Substitutions in a minibinder against an HTH asnC-type domain-containing protein

A leucine on a β-strand, just beyond two tyrosines, is the landmark of the site examined here. The target is an HTH asnC-type domain-containing protein from Bacillota, and the binder is an 83-residue minibinder. All structures and binding changes are computed predictions, not measurements.

Target sequence: MDQFDKKIIEALQKNGKISMAELGRSIGLSTSATSERVKKMEQEGIIKGYTVLIDGGKVGMDITAFISVPVGNMAIEAMAKMISEIPQVQECHKVTGNTCFMVKVKARNTKELEQLIDQINHVAPNTYTYLALSTAKETTWINIE

Starting binder sequence: GYKDEIEEVKREIREFGREVSDKFVIRMVEKDGLIYFSATNKADPSKKMNIVVLASKDPADYPKILRVLRILLEILQLFVASN

Computed backbone of the complex, before any changes:
Amino acid sequence: MDQFDKKIIEALQKNGKISMAELGRSIGLSTSATSERVKKMEQEGIIKGYTVLIDGGKVGMDITAFISVPVGNMAIEAMAKMISEIPQVQECHKVTGNTCFMVKVKARNTKELEQLIDQINHVAPNTYTYLALSTAKETTWINIE
Amino acid sequence: GYKDEIEEVKREIREFGREVSDKFVIRMVEKDGLIYFSATNKADPSKKMNIVVLASKDPADYPKILRVLRILLEILQLFVASN
Repeated sequence: MDQFDKKIIEALQKNGKISMAELGRSIGLSTSATSERVKKMEQEGIIKGYTVLIDGGKVGMDITAFISVPVGNMAIEAMAKMISEIPQVQECHKVTGNTCFMVKVKARNTKELEQLIDQINHVAPNTYTYLALSTAKETTWINIE
Repeated sequence: GYKDEIEEVKREIREFGREVSDKFVIRMVEKDGLIYFSATNKADPSKKMNIVVLASKDPADYPKILRVLRILLEILQLFVASN
């Protein structure tokens, strides 16, 4: 990955709606050369896709929590699948240490959070829920420099 | 201020635990700067919930801790009502 590819990735992370012409102008490449590089990074899976960033608080998702999920009575792959299918789950990571999964969730209110905890307890009892007091940084940014 | 309200919510949680103690064990343990809350159905211990909250002494954190403790009390009440 050369310096042009790095500049493309940085620009796209700031504005995924930037045109290939504008992006090319900003980095000193033609529109077609820029487009070919972007297409190649998409084909190689460096660029996994495009989405929007939403401020959860402004759309009524007032609660952020992290749930540690221990090993349960079912296979780990089945646990991961069941947890990953829950819409309120943003992240599910198999981690080292005394827990099996660390799960990040966003919930609208206390009723939804309690129901979510009950769902996850069905997968594995004795979970621990850590309520976020605040979020100092939450980003999808990948620093490639 | 906020410190007094935090202590009042903690008292409400303890009082709720006493009110439901015939069917549930509700524990609140402060350790290593955290408060651990658990609620367990005595007749069915697989019906259990654990929540962990920061126990900061920094006054800048007090409004957020108060909000979280009020959320915790509601969650405990919902858990008891549905379990």

In the starting model, the binder's third strand pairs with the target strand running from Tyr128 to the landmark Leu131. The binder's second helix reaches from target Leu133, in a loop, to a target helix bearing Thr110 and Glu114. Each trial makes substitutions in the incumbent, the best binder so far, and is compared with it.

Trial 1. The variant with valine 68 to asparagine and leucine 72 to alanine shows greatly improved predicted binding. Binder Val68, in the second helix, rests against target Leu131 and Leu133; Asn68 keeps the first contact and hydrogen-bonds to the backbone of target Ala132. Binder Val52 also gains a backbone bond with Leu131, while position 72 has no persistent target contact either way. The added bonds may explain the gain, but this trial cannot divide the credit. Both substitutions are carried forward.

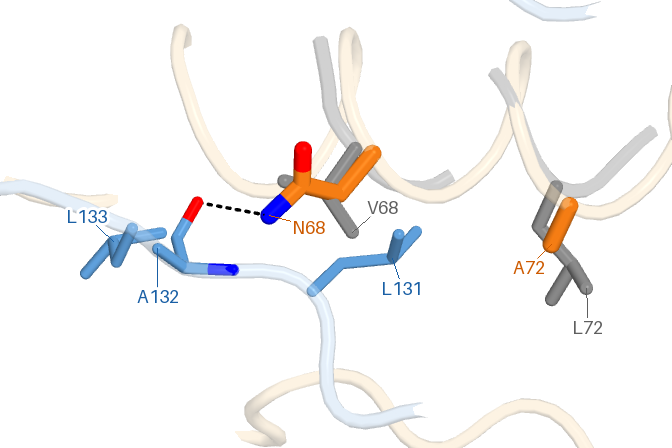
Valine 68 to asparagine and leucine 72 to alanine, with old side chains in gray, new ones in orange, and target Leu131, Ala132 and Leu133 in blue. Each close-up shows one of several predicted models, with close polar atoms joined by dashes; the text goes by what most predictions agree on, which may be fewer bonds.

Trial 2. Against the target, valine 53 to tyrosine makes for a far worse predicted binder. Binder Val53, on the pairing strand, only grazes target Leu131, and with tyrosine the complex cannot be modelled reliably. The ring may be too bulky to sit beside the paired strands, although there is no dependable structure to confirm this.

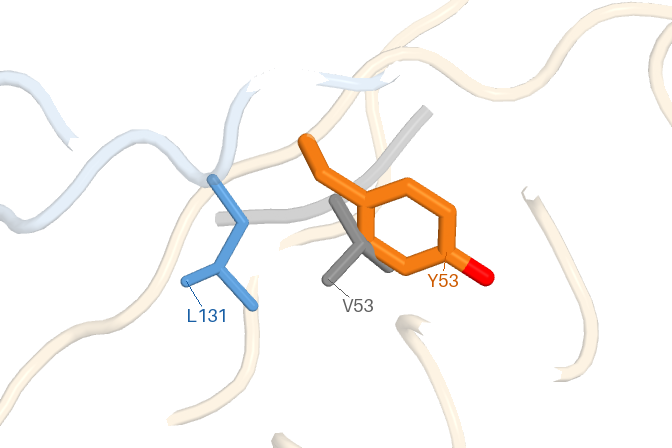
Valine 53 to tyrosine, shown with target Leu131.

Trial 3. For this binder, isoleucine 71 to asparagine with serine 82 to lysine is predicted to help binding. In the second helix, position 71 exchanges hydrophobic contacts with target Ile63 and Leu131 for contact with Thr110, to which binder Glu74 gains a hydrogen bond. Where Ser82 scarcely reaches target Glu114, the longer, positive Lys82 forms salt bridges with both Glu114 and Asp118. Either substitution could account for the gain, and both enter the incumbent.

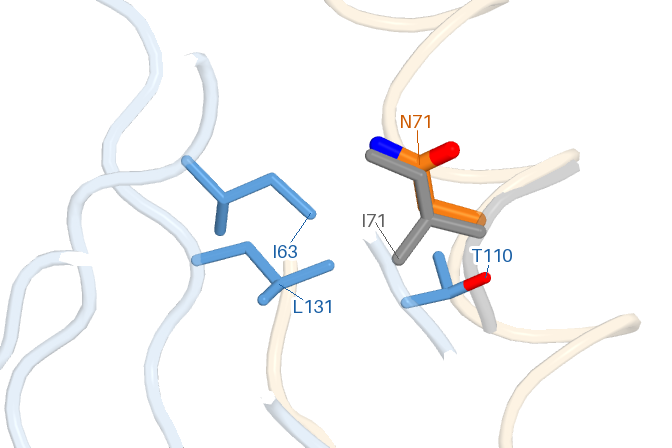
Isoleucine 71 to asparagine, shown with target Ile63, Thr110 and Leu131.

Trial 4. The variant with arginine 67 to asparagine and glutamate 74 to leucine shows sharply reduced predicted binding. Binder position 67 holds no consistent target contact in either model. Glu74 lies against target Thr110 and hydrogen-bonds to it, whereas the leucine side chain cannot form that bond and hardly meets the threonine. This loss is a plausible cause, though it is not tested alone.

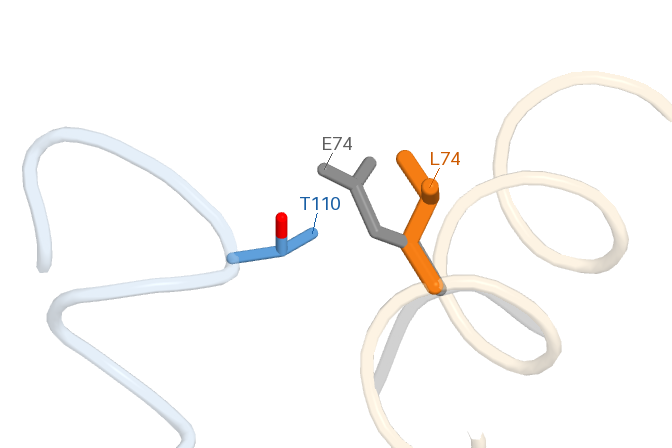
Glutamate 74 to leucine, shown with target Thr110.

Trial 5. Isoleucine 75 to methionine makes for a worse predicted binder. Binder Ile75 sits against Thr110 and Glu114 of the target helix, while methionine meets Thr110 and Leu113. On the binder strand, Met49 loses contact with target Ile117, and Ile51 with target Thr129. The longer, more flexible side chain may fit less well between the helices than a compact, branched one.

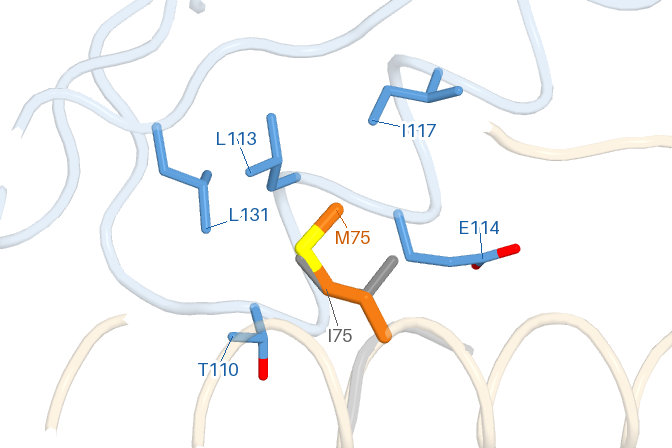
Isoleucine 75 to methionine, shown with target Thr110, Leu113, Glu114, Ile117 and Leu131.

Trial 6. Tyrosine 36 to phenylalanine with alanine 60 to serine is predicted to be roughly binding-neutral. On the binder's second strand, Tyr36 brushes target Tyr128, and phenylalanine settles against it more fully. Position 60 has no lasting target contact as either residue. The binder tyrosine's hydroxyl appears dispensable, but the incumbent is retained.

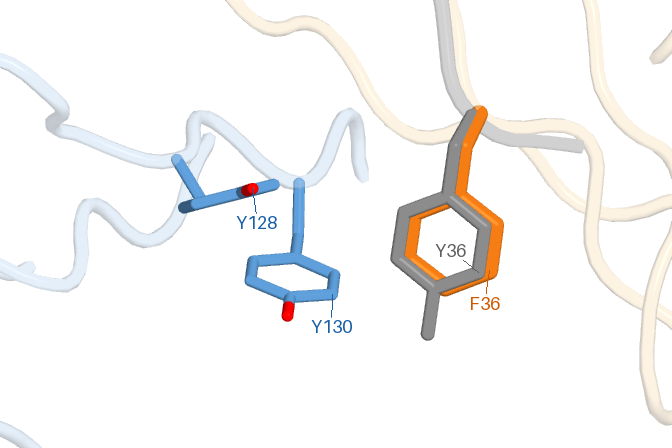
Tyrosine 36 to phenylalanine, shown with target Tyr128 and Tyr130.

Trial 7. The variant with asparagine 50 to phenylalanine and arginine 67 to lysine shows much weaker predicted binding. Binder Asn50, on the pairing strand, hydrogen-bonds to target Asn126 and the backbone of Thr127. Phenylalanine touches both and keeps the backbone pairing with Thr129, but its ring cannot replace those two bonds. Binder Lys67 only skims target Asp62. The missing amide is the likelier cause, although the substitutions are not separated.

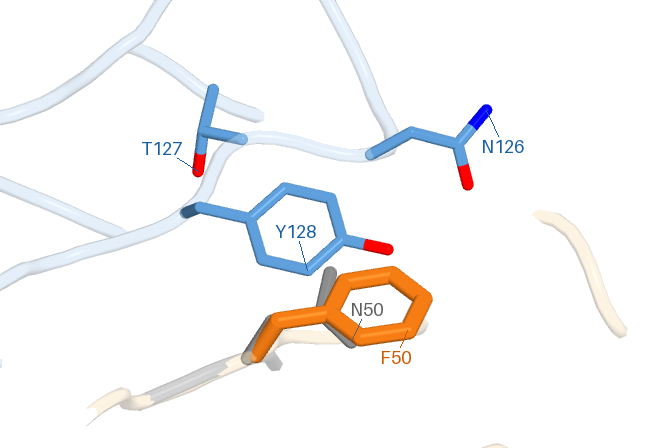
Asparagine 50 to phenylalanine, shown with target Asn126, Thr127 and Tyr128.

Trial 8. Glutamate 19 to lysine with isoleucine 75 to valine makes for an essentially unchanged binder in the predictions. Position 19, in the binder's first helix, does not engage the target. Val75 preserves the contacts with target Thr110 and Glu114 and adds Leu113. Valine shares the β-branching of isoleucine, which may be why it is tolerated better than methionine. Neither substitution is kept.

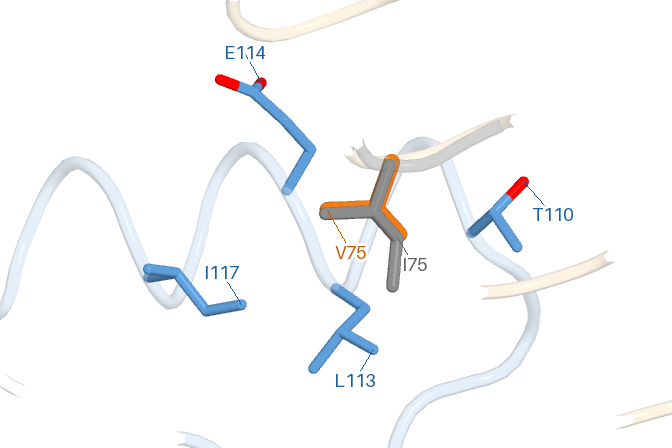
Isoleucine 75 to valine, shown with target Thr110, Leu113, Glu114 and Ile117.

Trial 9. For this binder, lysine 64 to alanine with asparagine 68 to tryptophan severely hinders predicted binding. In the incumbent, Lys64 lies against target Leu133, and Asn68 touches Leu131 while bonding to the Ala132 backbone. The variant gives no trustworthy arrangement of the two chains. Crowding by the indole ring and removal of the lysine's contact are both possible explanations.

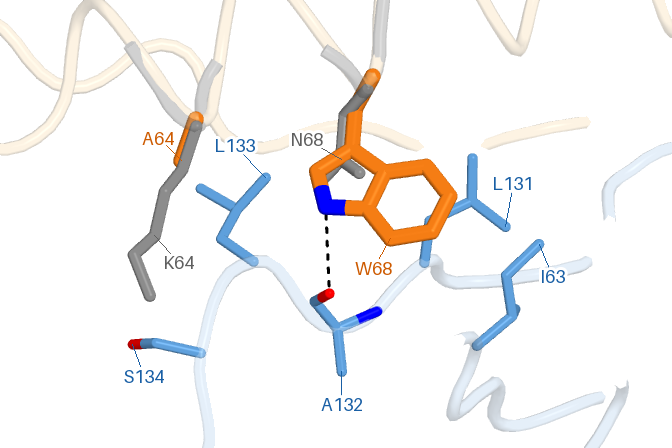
Asparagine 68 to tryptophan and lysine 64 to alanine, shown with target Ile63, Leu131, Ala132, Leu133 and Ser134.

Trial 10. The variant with asparagine 68 to phenylalanine and isoleucine 75 to tyrosine shows greatly reduced predicted binding. Both original side chains point from the binder's second helix into the interface, toward target Leu131 and Thr110 respectively. The variant cannot be placed on the target with confidence, so its contacts are unknown. Two aromatic rings may exceed the space along this helix face.

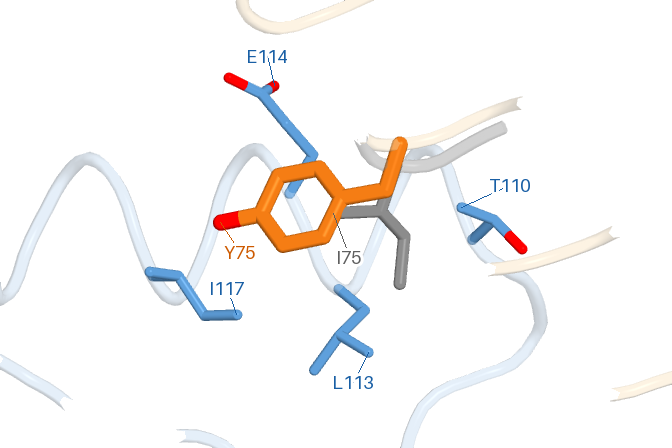
Isoleucine 75 to tyrosine, shown with target Thr110, Leu113, Glu114 and Ile117.

Trial 11. Lysine 48 to leucine with glutamate 74 to serine makes for a binder of about the same predicted strength. Binder residue 48 bonds to target Asn121 through its backbone, so leucine keeps that link while adding contact with Asn126. Ser74, like glutamate, touches and hydrogen-bonds to target Thr110. Alongside trial 4, this suggests that hydrogen bonding matters more than charge at position 74. The incumbent stands.

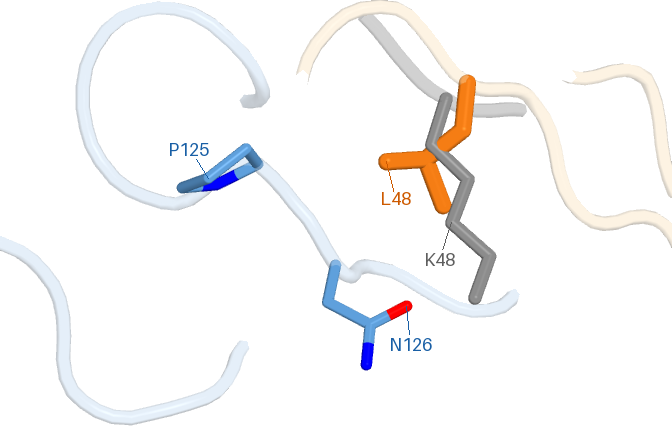
Lysine 48 to leucine, shown with target Pro125 and Asn126.

Trial 12. Glutamate 5 to lysine with methionine 49 to arginine is close to binding-neutral in the model. Binder position 5 has no regular target contact. Arg49 retains the methionine's contact with target Ile117 and adds salt bridges to Glu114 and Asp118, but binder Ile75 and Lys82 no longer lie closely against Glu114. Since Lys82 already pairs with both carboxylates, a second cation may add little. The pair is not adopted.

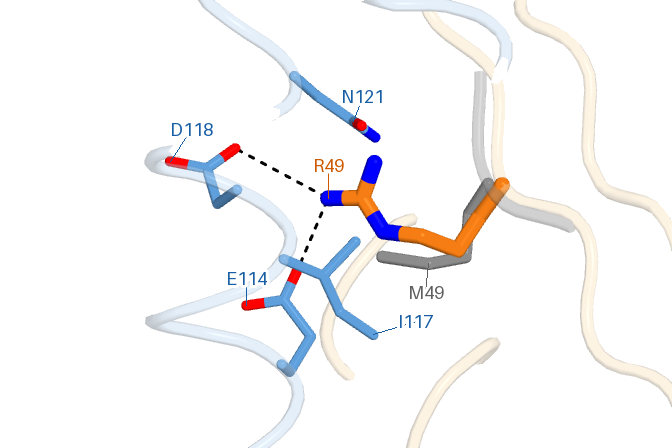
Methionine 49 to arginine, shown with target Glu114, Ile117, Asp118 and Asn121.

Trial 13. The variant with serine 46 to lysine and asparagine 68 to valine shows reduced predicted binding. Binder residue 46, in a loop, has only marginal contact with target Pro125 in either form. Val68 meets target Leu131 and Leu133 but gives up the hydrogen bond to the Ala132 backbone. The contacts point to position 68, though this pair alone cannot establish that.

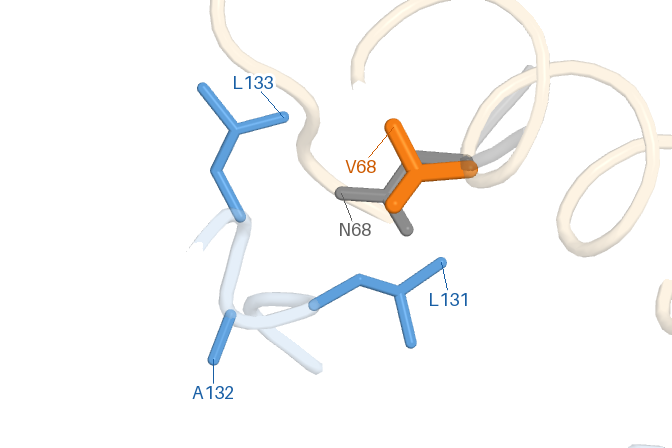
Asparagine 68 to valine, shown with target Leu131, Ala132 and Leu133.

Trial 14. Against the target, leucine 54 to phenylalanine with lysine 64 to arginine makes for a binder of similar predicted affinity. Binder positions 54, on the pairing strand, and 64, in the second helix, both touch target Leu133 before and after. This loop leucine seems to accept varied neighbours, and the incumbent is unchanged.

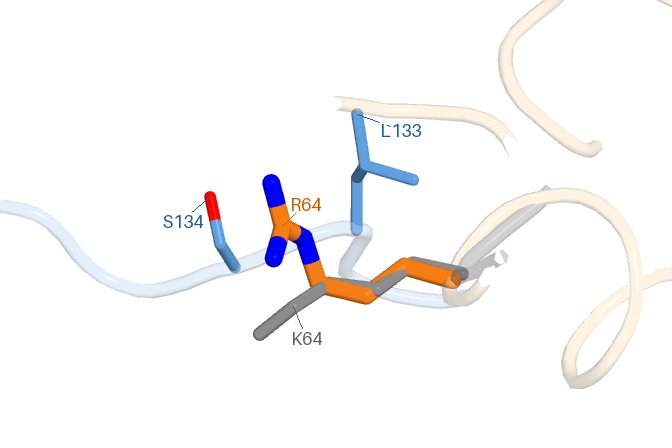
Lysine 64 to arginine, shown with target Leu133 and Ser134.

Trial 15. Isoleucine 65 to asparagine with lysine 82 to tryptophan is predicted to hinder binding greatly. Binder residue 65 remains at the fringe of target Leu133. Trp82 has only glancing contact with target Glu114 and, being uncharged, forfeits the salt bridges to Glu114 and Asp118. Lost charge pairing is a reasonable explanation, but a polar residue at 65 might also unsettle the binder's own helix.

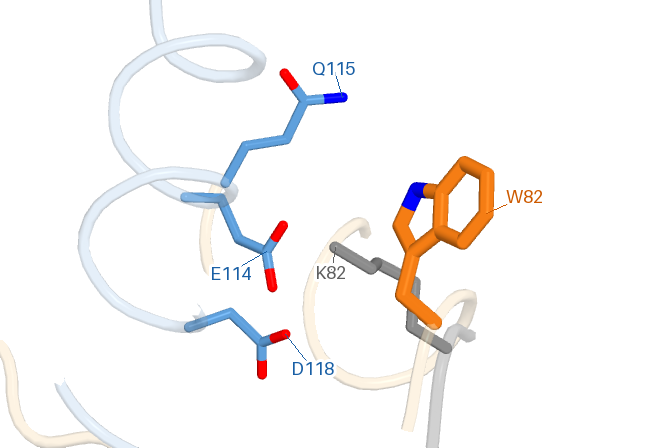
Lysine 82 to tryptophan, shown with target Glu114, Gln115 and Asp118.

Trial 16. The variant with asparagine 68 to valine alone shows reduced predicted binding. Binder Val68 and Ile65 both gain contact with target Leu133, but the bond to the Ala132 backbone disappears, as does the contact between binder Val53 and target Leu131. This isolates the benefit of Asn68 and suggests that satisfying the target backbone is worth more here than extra hydrophobic contact.

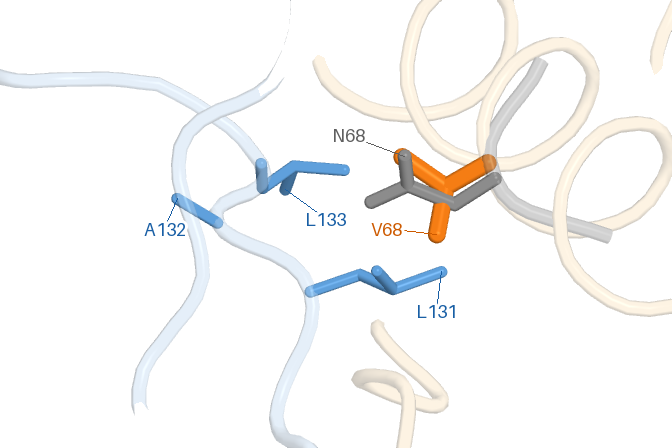
Asparagine 68 to valine, shown with target Leu131, Ala132 and Leu133.

Trial 17. Tyrosine 36 to alanine makes for a worse predicted binder. The light touch on target Tyr128 vanishes and binder Ile51 loses contact with target Thr129, although binder Lys48 gains contact with Asn126 and binder Asn50 adds a backbone bond with Thr127. These mixed shifts do not clearly explain the decline. Because phenylalanine is tolerated, a ring at 36 may support the neighbouring pairing strand.

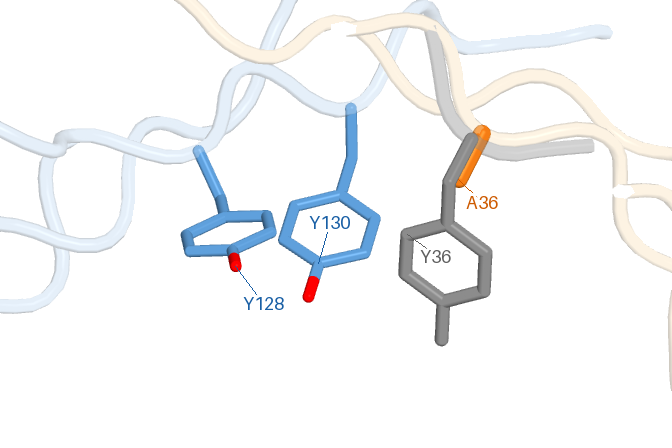
Tyrosine 36 to alanine, shown with target Tyr128 and Tyr130.

Trial 18. For this binder, leucine 54 to aspartate is predicted to help binding. On the pairing strand, Asp54 lies against target Leu133, as the leucine does. A carboxylate is not an obvious partner for a hydrophobic side chain, and the contacts leave the gain unexplained. The substitution is carried into the incumbent.

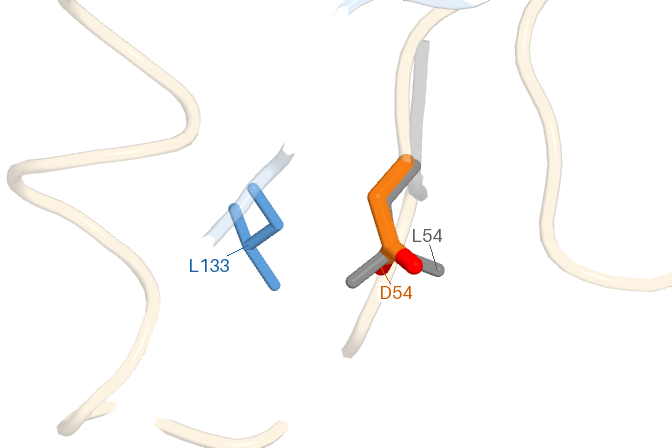
Leucine 54 to aspartate, shown with target Leu133.

Trial 19. The variant with asparagine 68 to alanine and asparagine 71 to isoleucine shows greatly reduced predicted binding. Binder Ala68 still touches target Leu131 but loses the bond to Ala132, and Ile71 turns from target Thr110 back to target Ile63 and Leu131. Binder Val52 loses its backbone bond with Leu131, and its neighbours Ile51 and Val53 each lose a contact. Loosened strand pairing may contribute, though neither substitution can be singled out.

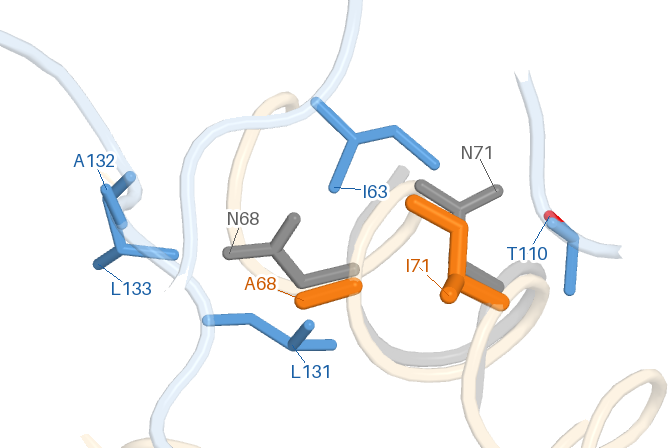
Asparagine 71 to isoleucine and asparagine 68 to alanine, shown with target Ile63, Thr110, Leu131, Ala132 and Leu133.

The best design overall is the incumbent from trial 18. It carries leucine 54 to aspartate, valine 68 to asparagine, isoleucine 71 to asparagine, leucine 72 to alanine and serine 82 to lysine. Its predicted binding is far better than that of the start, and its interface is modelled with confidence.

Final binder sequence: GYKDEIEEVKREIREFGREVSDKFVIRMVEKDGLIYFSATNKADPSKKMNIVVDASKDPADYPKILRNLRNALEILQLFVAKN

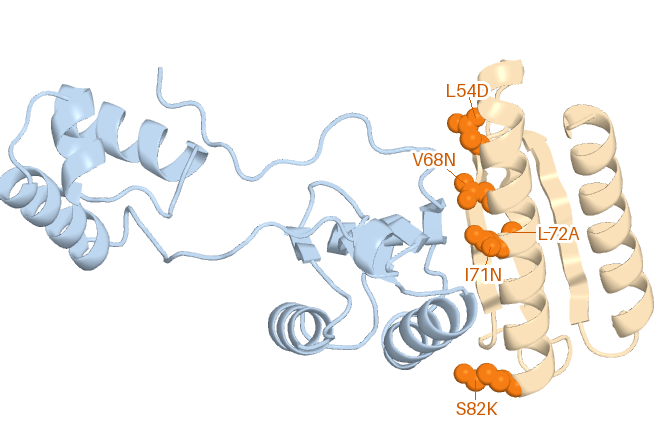
The whole final complex, with the target in pale blue, the binder in pale orange and the side chains that differ from the start as orange spheres.

Against this target, the predictions favor a binder strand that pairs through positions 50 and 52 with the backbone of target Thr129 and Leu131. Hydrophobic side chains at 49 and 51 to 53 cover target Ile117 and Thr129 to Leu131, and an aromatic ring at 36 lies beside target Tyr128. Asparagines supply hydrogen bonds at each end of the target strand, from binder position 50 to Asn126 and Thr127, and from 68 to Ala132. Single substitutions support asparagine over valine at 68 and, for unclear reasons, aspartate over leucine at 54.

Along the target helix, the predictions favor a compact, β-branched residue at binder position 75, with Leu78 providing further contact that no trial varies. They also favor asparagine at 71, a hydrogen-bonding partner for target Thr110 at 74, and a positive charge at 82 facing target Glu114 and Asp118, although these three preferences rest on paired substitutions.

The clearest choices to avoid, each predicted to weaken binding on its own, are tyrosine at 53, methionine at 75, valine at 68 and alanine at 36. Paired trials also argue against large aromatic rings at 68 and 75, and against nonpolar replacements for the polar side chains at 50, 74 and 82. Overall, the modelled interface prefers modestly sized side chains at its centre that preserve strand pairing and satisfy the target's polar groups.